Student: Which surface of the target does this nanobody cover? The target is a bacterial (S)-ureidoglycine aminohydrolase cupin domain-containing protein.

Target sequence: MNVKIPSVAGAANIDLKPIGQRDGADQGDPQVSAHTISNDGSIHVGVWECTPGGWPIVDRGDTEVASIVSGKGVITDADGAEQALVPGSVVTLPKGWSGRWDITETLRKVYVIVA

Starting nanobody: EVQLVESGGGLVQAGDSLRLSCTASGRTSGIYRAAWFRQAPGKEREFVSVIRWRDRSTDYADSVRGRFSISADSAKNTVYLQMNSLKPEDTAVYYCAVDLINHGVRASEVNGYDHWGQGTQVTVSS

Co-folded model of the target and the binder:
Amino acid sequence: MNVKIPSVAGAANIDLKPIGQRDGADQGDPQVSAHTISNDGSIHVGVWECTPGGWPIVDRGDTEVASIVSGKGVITDADGAEQALVPGSVVTLPKGWSGRWDITETLRKVYVIVA
Amino acid sequence: EVQLVESGGGLVQAGDSLRLSCTASGRTSGIYRAAWFRQAPGKEREFVSVIRWRDRSTDYADSVRGRFSISADSAKNTVYLQMNSLKPEDTAVYYCAVDLINHGVRASEVNGYDHWGQGTQVTVSS
Repeated sequence: MNVKIPSVAGAANIDLKPIGQRDGADQGDPQVSAHTISNDGSIHVGVWECTPGGWPIVDRGDTEVASIVSGKGVITDADGAEQALVPGSVVTLPKGWSGRWDITETLRKVYVIVA
Repeated sequence: EVQLVESGGGLVQAGDSLRLSCTASGRTSGIYRAAWFRQAPGKEREFVSVIRWRDRSTDYADSVRGRFSISADSAKNTVYLQMNSLKPEDTAVYYCAVDLINHGVRASEVNGYDHWGQGTQVTVSS
């Protein structure tokens, strides 16, 4: 029995399903679109896009690794340390992390979440 | 591959209580949150309540807050909606929905849920 390989070609250009308003936003009115590449219960891989806005994260429940495909934003730690999000950025948001996202240009990422 | 089955609906009188159940089967590992929605005749499907699986945090539509209570039994993959002080306005088909993927969207976003039950009718007479 051969293991199947979920994939998507050209993540920057695929159509994403509009999902809705980003919960907890305290800046702007950010809107989310997404496409799931795979989800086996332990590892979730997808493409996500969000329009400008900002929101806090409190005690992140999982670990996420994300590669930014397009757009612009900033991740800010609870201590105030900032990381720019630009095409080519790769960030790891570990379980337990608190901070915030601020998106200034519609941002698309490819992400992996480990439960 | 996730199947949801609601039960517990029925005909009751105003002021009565009713408890709905929603049991998930199939590939149920990794549930992020479960929600109840309802749809009255001639109206859009509307959010009632949500529970997040990991931390058991809950939220409610204003029209039911204080009267309805959502809970979950993760060992049974079952979500409950306890509905107290029912009013004729609560008459609707109640749907269970689950979201396996945290996209960060509000719990009231119908498009955020890929798995839905068939619904159970609740009718509240005056």

Tutor: It covers several strands and their neighboring loops, mostly with CDR3, which runs along target residues Lys17 to Asp23 and reaches Ala34, His44 and Trp48. CDR1 sits by the target's Asn39 and Asp40. Numbering is sequential along each chain, not by an antibody scheme. All structures and binding outcomes here are computed, not measured.

Student: Taking the start as the reference, do tyrosine in place of Arg27 and tryptophan in place of Ile101 sacrifice binding strength?

Tutor: Yes, predicted strength drops. In CDR1, Arg27 hydrogen-bonds to the target's Asn39 backbone and rests against Asp40, whereas tyrosine only grazes that loop. In CDR3, tryptophan leaves the target's Thr36, hydrogen-bonds to His44 and reaches Tyr111 and Ile113. Either edit could be responsible.

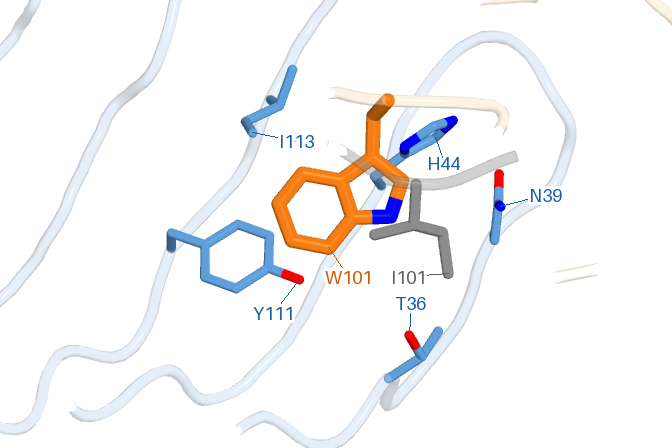
Tryptophan in place of Ile101 near target Thr36, His44, Tyr111 and Ile113, with the old side chain gray, the new orange and the target's residues blue. Only one of the repeated predictions is pictured each time, with dashes for its possible hydrogen bonds; a bond that most other predictions lack is treated as absent in the text.

Student: Is binding impaired by lysine in place of Arg106?

Tutor: Not at all; predicted binding is enhanced, and this becomes the reference. Both residues hydrogen-bond to the target's Gln21 and lie against Gln21 and Asp23. A positive charge suits that acidic neighbor, but the unchanged contacts don't explain lysine's advantage.

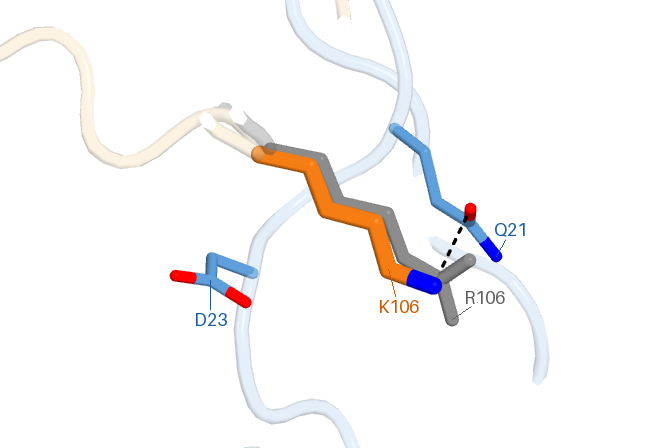
Lysine in place of Arg106, beside target Gln21 and Asp23.

Student: With tryptophan in place of Gly30 and tyrosine in place of Arg54, does the variant hold on as well?

Tutor: No, it is predicted to hold on far less well. Tryptophan adds packing against the target's Gly41, His44 and Ala115, while CDR2 position 54 loses its faint touch on Gly61. The binder's Arg27 hydrogen bond also goes, as does its Asp114 salt bridge to target Lys17. The added bulk may shift the binder.

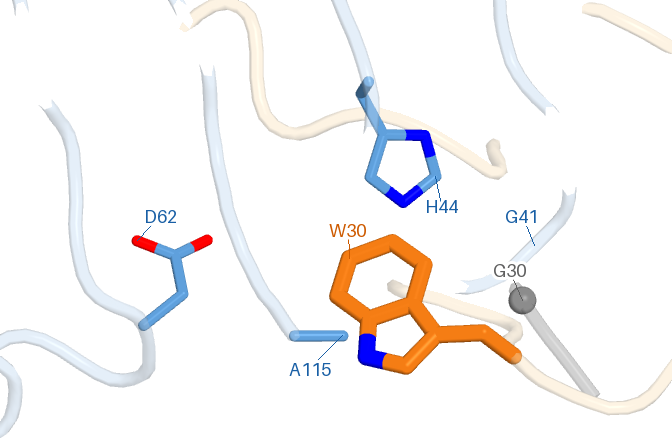
Tryptophan in place of Gly30, near target Gly41, His44 and Ala115.

Student: Is the variant with serine in place of Arg54 and lysine in place of Gly104 worse than the reference?

Tutor: Yes, far worse in the prediction. Serine makes no lasting contact. Gly104 bonds through its backbone to the target's Arg22 and Asp23; lysine keeps only the Asp23 bond and brings its charge near target Arg60. The binder's His103 also loses its backbone bond to target Trp48. Repulsion is plausible, though the edit isn't isolated.

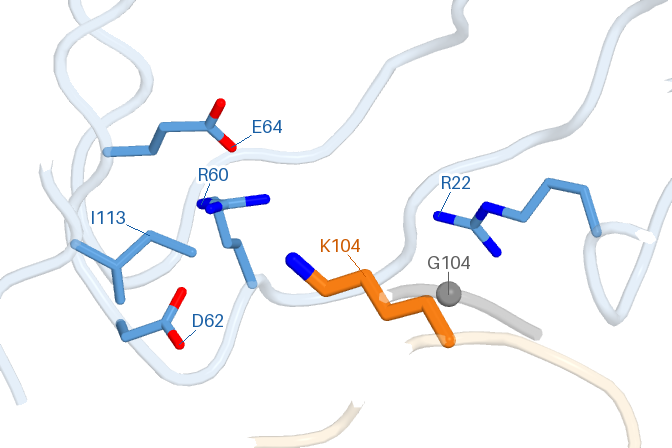
Lysine in place of Gly104, near target Arg22 and Arg60.

Student: Briefly, what do tyrosine in place of Arg27 and asparagine in place of Arg54 do to binding?

Tutor: They impair it, as modelled. Neither new residue settles against the target, so the contacts with its Asn39 and Asp40 vanish, along with the light touch on Gly61. Two positive charges go together, and their effects can't be separated.

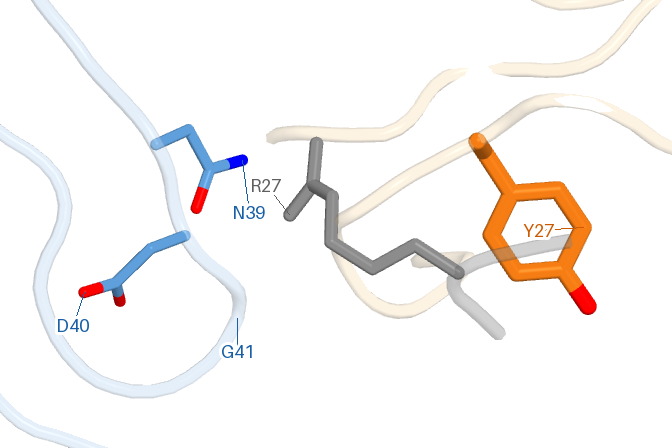
Tyrosine in place of Arg27, near target Asn39, Asp40 and Gly41.

Student: Do leucine in place of Gly30 and tyrosine in place of Ile101 sacrifice strength?

Tutor: No, predicted strength is preserved, and the reference stays. Leucine meets the target's Asp40, and tyrosine keeps Thr36 while trading His44 for Asn39. The binder's Asn111 and Asp114 lose their bonds to target Lys17, so gains and losses may cancel.

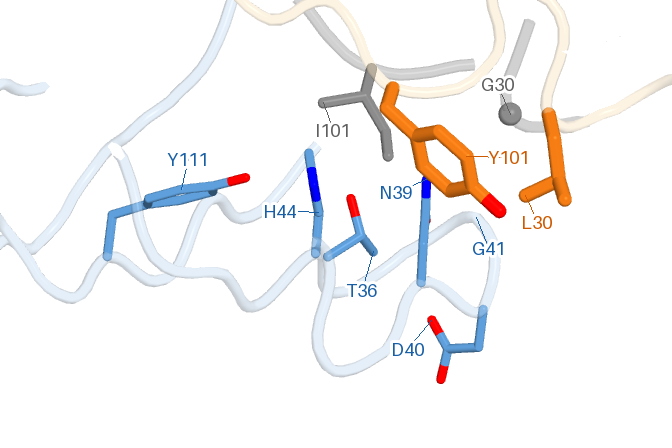
Tyrosine in place of Ile101 and leucine in place of Gly30, near target Thr36, Asn39 and Asp40.

Student: Is binding impaired by lysine in place of Arg27 and leucine in place of Val105?

Tutor: Yes, severely in the prediction, with no reliable placement of the binder. Val105 normally nestles among the target's Ile19, Gly20, Gln21 and Val32. Leucine may be too long there, but this pair alone can't assign the blame.

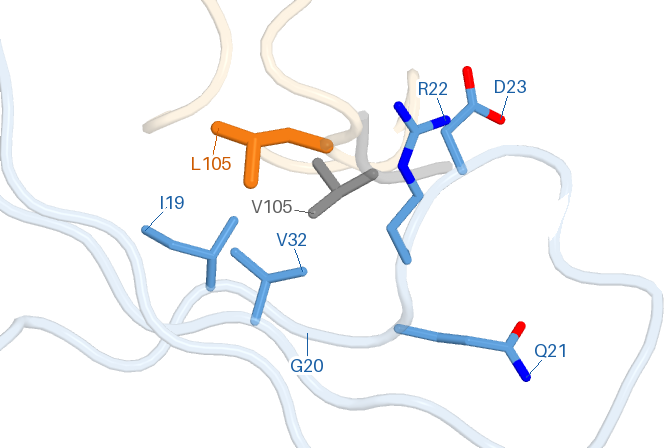
Leucine in place of Val105, near target Ile19, Gly20, Gln21 and Val32.

Student: With leucine in place of His103 and alanine in place of Glu109, does it hold on as well?

Tutor: Yes, and it is expected to hold even better, so both edits enter the reference. Leucine keeps the backbone bond to the target's Trp48 and exchanges Ala34 for packing against Ile19, Trp48 and Tyr111, a hydrophobic patch that plausibly suits it. Alanine gives up glutamate's bond to the target's Gln21 backbone. The credit belongs to the pair.

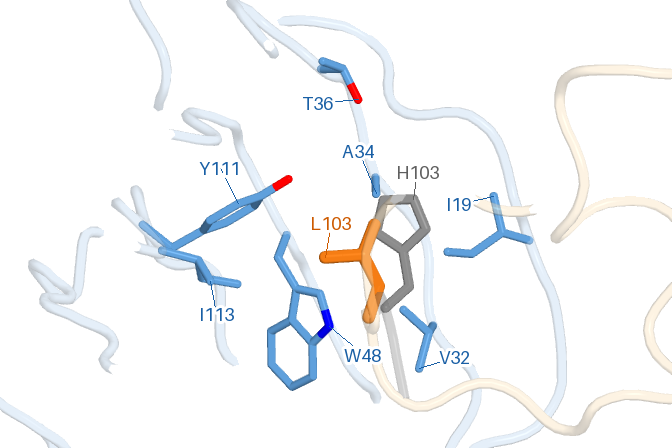
Leucine in place of His103, among target Ile19, Ala34, Trp48 and Tyr111.

Student: Is the variant with tyrosine in place of Arg27 and phenylalanine in place of Gly104 worse than the reference?

Tutor: Yes, it is predicted to be much worse. Tyrosine loses the bond to target Asn39. Phenylalanine leans on target Arg22 but loses the backbone bond to it, and the binder's Leu103 loses its Trp48 bond, despite new bonds elsewhere. Lysine at 104 comes with similar losses, so bulk, regardless of charge, may distort this stretch.

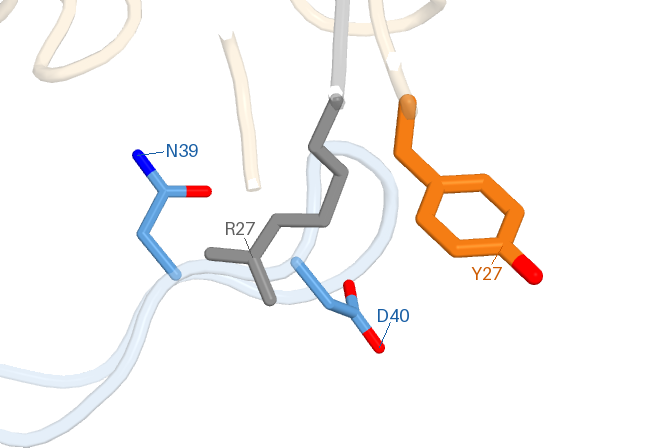
Tyrosine in place of Arg27, beside target Asn39 and Asp40.

Student: Briefly, what about proline in place of Ile101 and phenylalanine in place of Asn111?

Tutor: They greatly impair predicted binding, leaving no trustworthy arrangement to inspect. In the reference, Ile101 lies against the target's His44 and Ile113, and Asn111 against its Ile19. Proline restricts the backbone and could reshape CDR3, though phenylalanine may contribute.

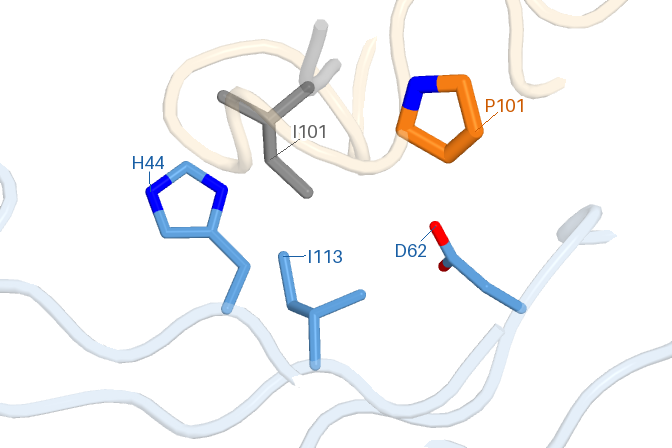
Proline in place of Ile101, near target His44 and Ile113.

Student: Do phenylalanines in place of Leu103 and Gly112 sacrifice strength?

Tutor: Yes, a great deal of predicted strength, and the binder's position becomes uncertain. Leu103 already occupies the hydrophobic patch, and Gly112 bonds backbone to backbone with the target's Ile19. Either site may lack room for a ring.

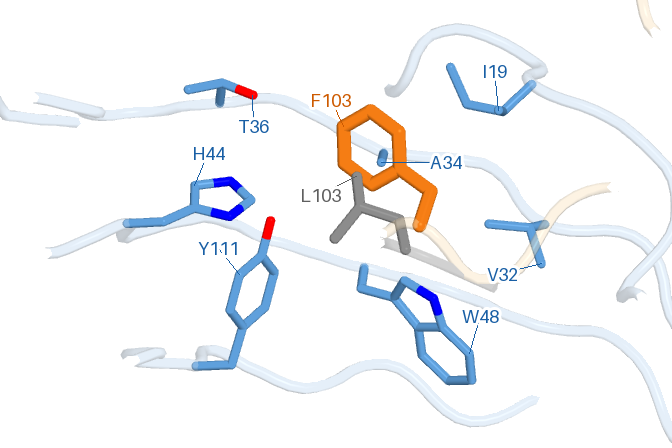
Phenylalanine in place of Leu103, near target Ile19, Trp48 and Tyr111.

Student: Is binding impaired by isoleucine in place of Val105?

Tutor: Yes, modelled binding is impaired. Isoleucine touches the same target residues, Ile19, Gly20 and Val32, but the binder's Leu103 loses its backbone bond to Trp48. One extra carbon apparently nudges the loop, which fits the trouble with leucine here.

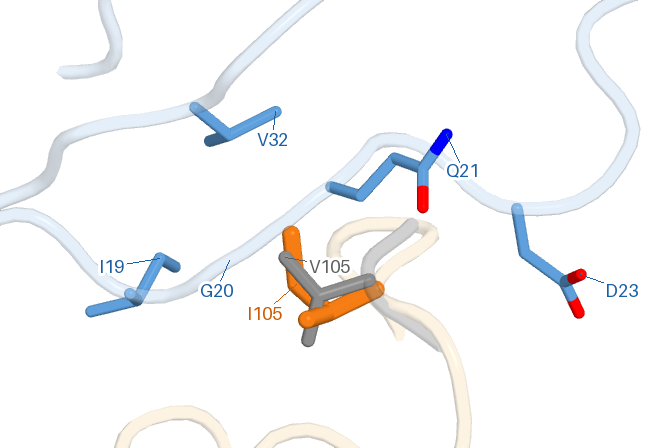
Isoleucine in place of Val105, near target Ile19, Gly20 and Val32.

Student: With arginine in place of Gly30 and valine in place of Leu103, does it hold on as well?

Tutor: No, the prediction has it holding less well. Valine keeps the backbone bond to the target's Trp48 but loses the packing against Ile19, Trp48 and Tyr111, probably being too short. Arginine settles against target Gly41, while the binder's Arg27 loses its Asn39 bond, so either edit may contribute.

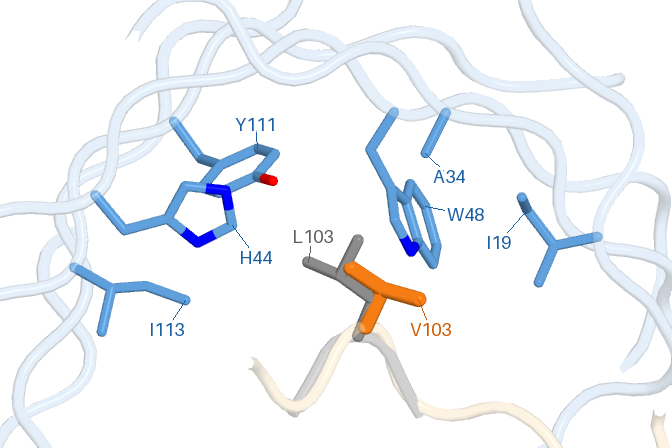
Valine in place of Leu103, near target Ile19, Trp48 and Tyr111.

Student: Is the variant with aspartate in place of Asn102 and tyrosine in place of Asn111 worse than the reference?

Tutor: No, it is computed to be about equivalent, and neither edit is kept. Position 102 just brushes the target's Ile113 either way, while tyrosine rests on the target's Lys17 instead of Ile19. Both sites seem to have some latitude.

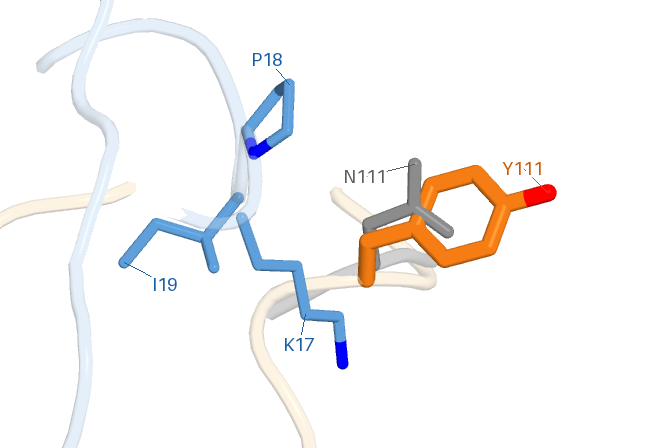
Tyrosine in place of Asn111, beside target Lys17, Pro18 and Ile19.

Student: Briefly, what does lysine in place of Arg27 do alone?

Tutor: It has essentially no predicted effect, so the reference stands. Lysine drops the contacts with target Asn39 and Asp40, which suggests they are dispensable, at least while the charge remains. It also points to leucine at 105 as the likelier problem in their earlier pairing.

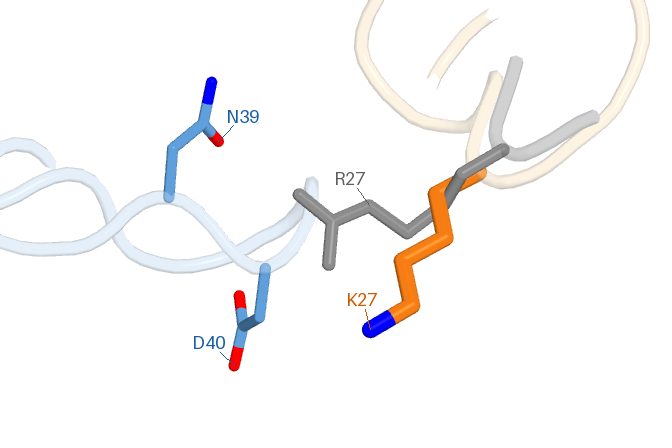
Lysine in place of Arg27, near target Asn39 and Asp40.

Student: Does lysine in place of Ala109 sacrifice strength?

Tutor: Yes, predicted strength falls. Alanine only skims the target's Ile19 and Gly20, while lysine presses against Gly20. That added contact doesn't explain the loss.

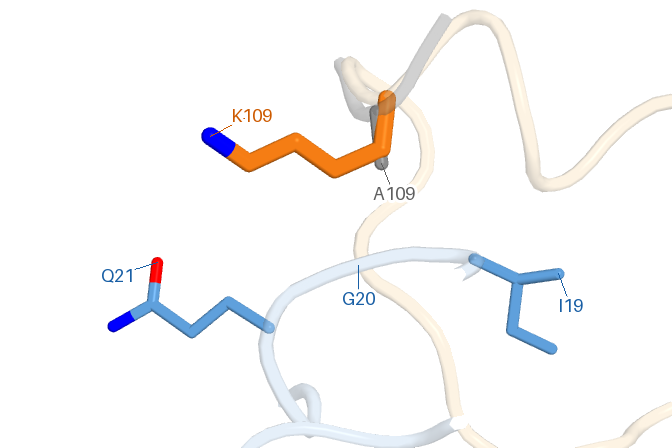
Lysine in place of Ala109, near target Ile19, Gly20 and Gln21.

Student: Is binding impaired by threonine in place of Ser29 and asparagine in place of Ile101?

Tutor: Not at all; it is predicted to improve, and both edits are kept. Threonine loses serine's slight touch on target Gly41. Asparagine leaves the target's Ile113, hydrogen-bonds to Thr36 and Asn39, and bonds through its backbone to His44. The binder's Leu100 gains a backbone bond to Asn39, while Leu103 trades its Trp48 and Tyr111 packing for Ala34. An amide suits these polar neighbors, making asparagine the likelier contributor, though it isn't tested alone.

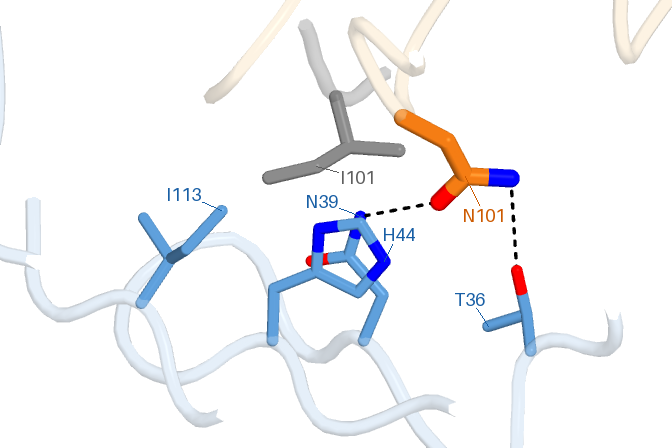
Asparagine in place of Ile101, among target Thr36, Asn39, His44 and Ile113.

Student: Which design is best overall?

Tutor: This latest reference, carrying Thr29, Asn101, Leu103, Lys106 and Ala109. Its predicted binding is far better than the start's, with a confidently modelled interface.

Final sequence: EVQLVESGGGLVQAGDSLRLSCTASGRTTGIYRAAWFRQAPGKEREFVSVIRWRDRSTDYADSVRGRFSISADSAKNTVYLQMNSLKPEDTAVYYCAVDLNNLGVKASAVNGYDHWGQGTQVTVSS

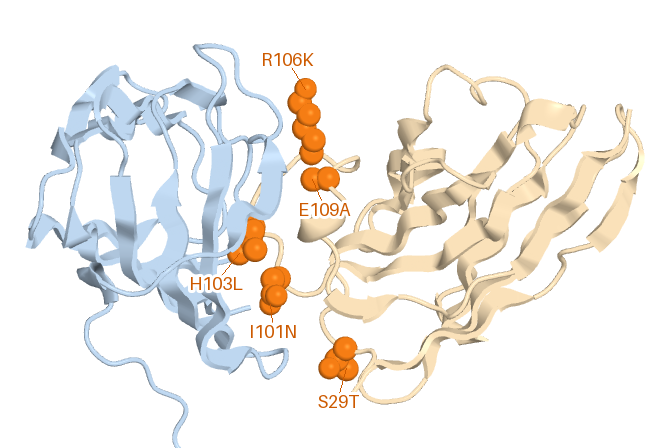
The final complex, with the target pale blue, the binder pale orange and side chains that differ from the start as orange spheres.

Student: What does this target want from a binder?

Tutor: The predictions favor an interface carried by CDR3 positions 101 and 103 to 106. They favor asparagine at 101 facing the target's Thr36, Asn39 and His44, and medium-sized, hydrophobic leucine at 103 beside its Ile19, though each arrives with a partner edit. Glycine at 104 keeps backbone bonds to target Arg22 and Asp23, valine at 105 fits by Ile19 and Val32, and lysine at 106 outperforms arginine beside Gln21 and Asp23. Binder positions 102 and 111 appear more forgiving.

The predictions argue against enlarging binder position 105 or putting lysine at 109. Less certainly, since the evidence comes from paired edits, they disfavor bulk at 104 or 112, valine or phenylalanine at 103, proline at 101, tyrosine at 27 and replacing Arg54. Added packing appears worth little when it disturbs CDR3's backbone hydrogen bonds.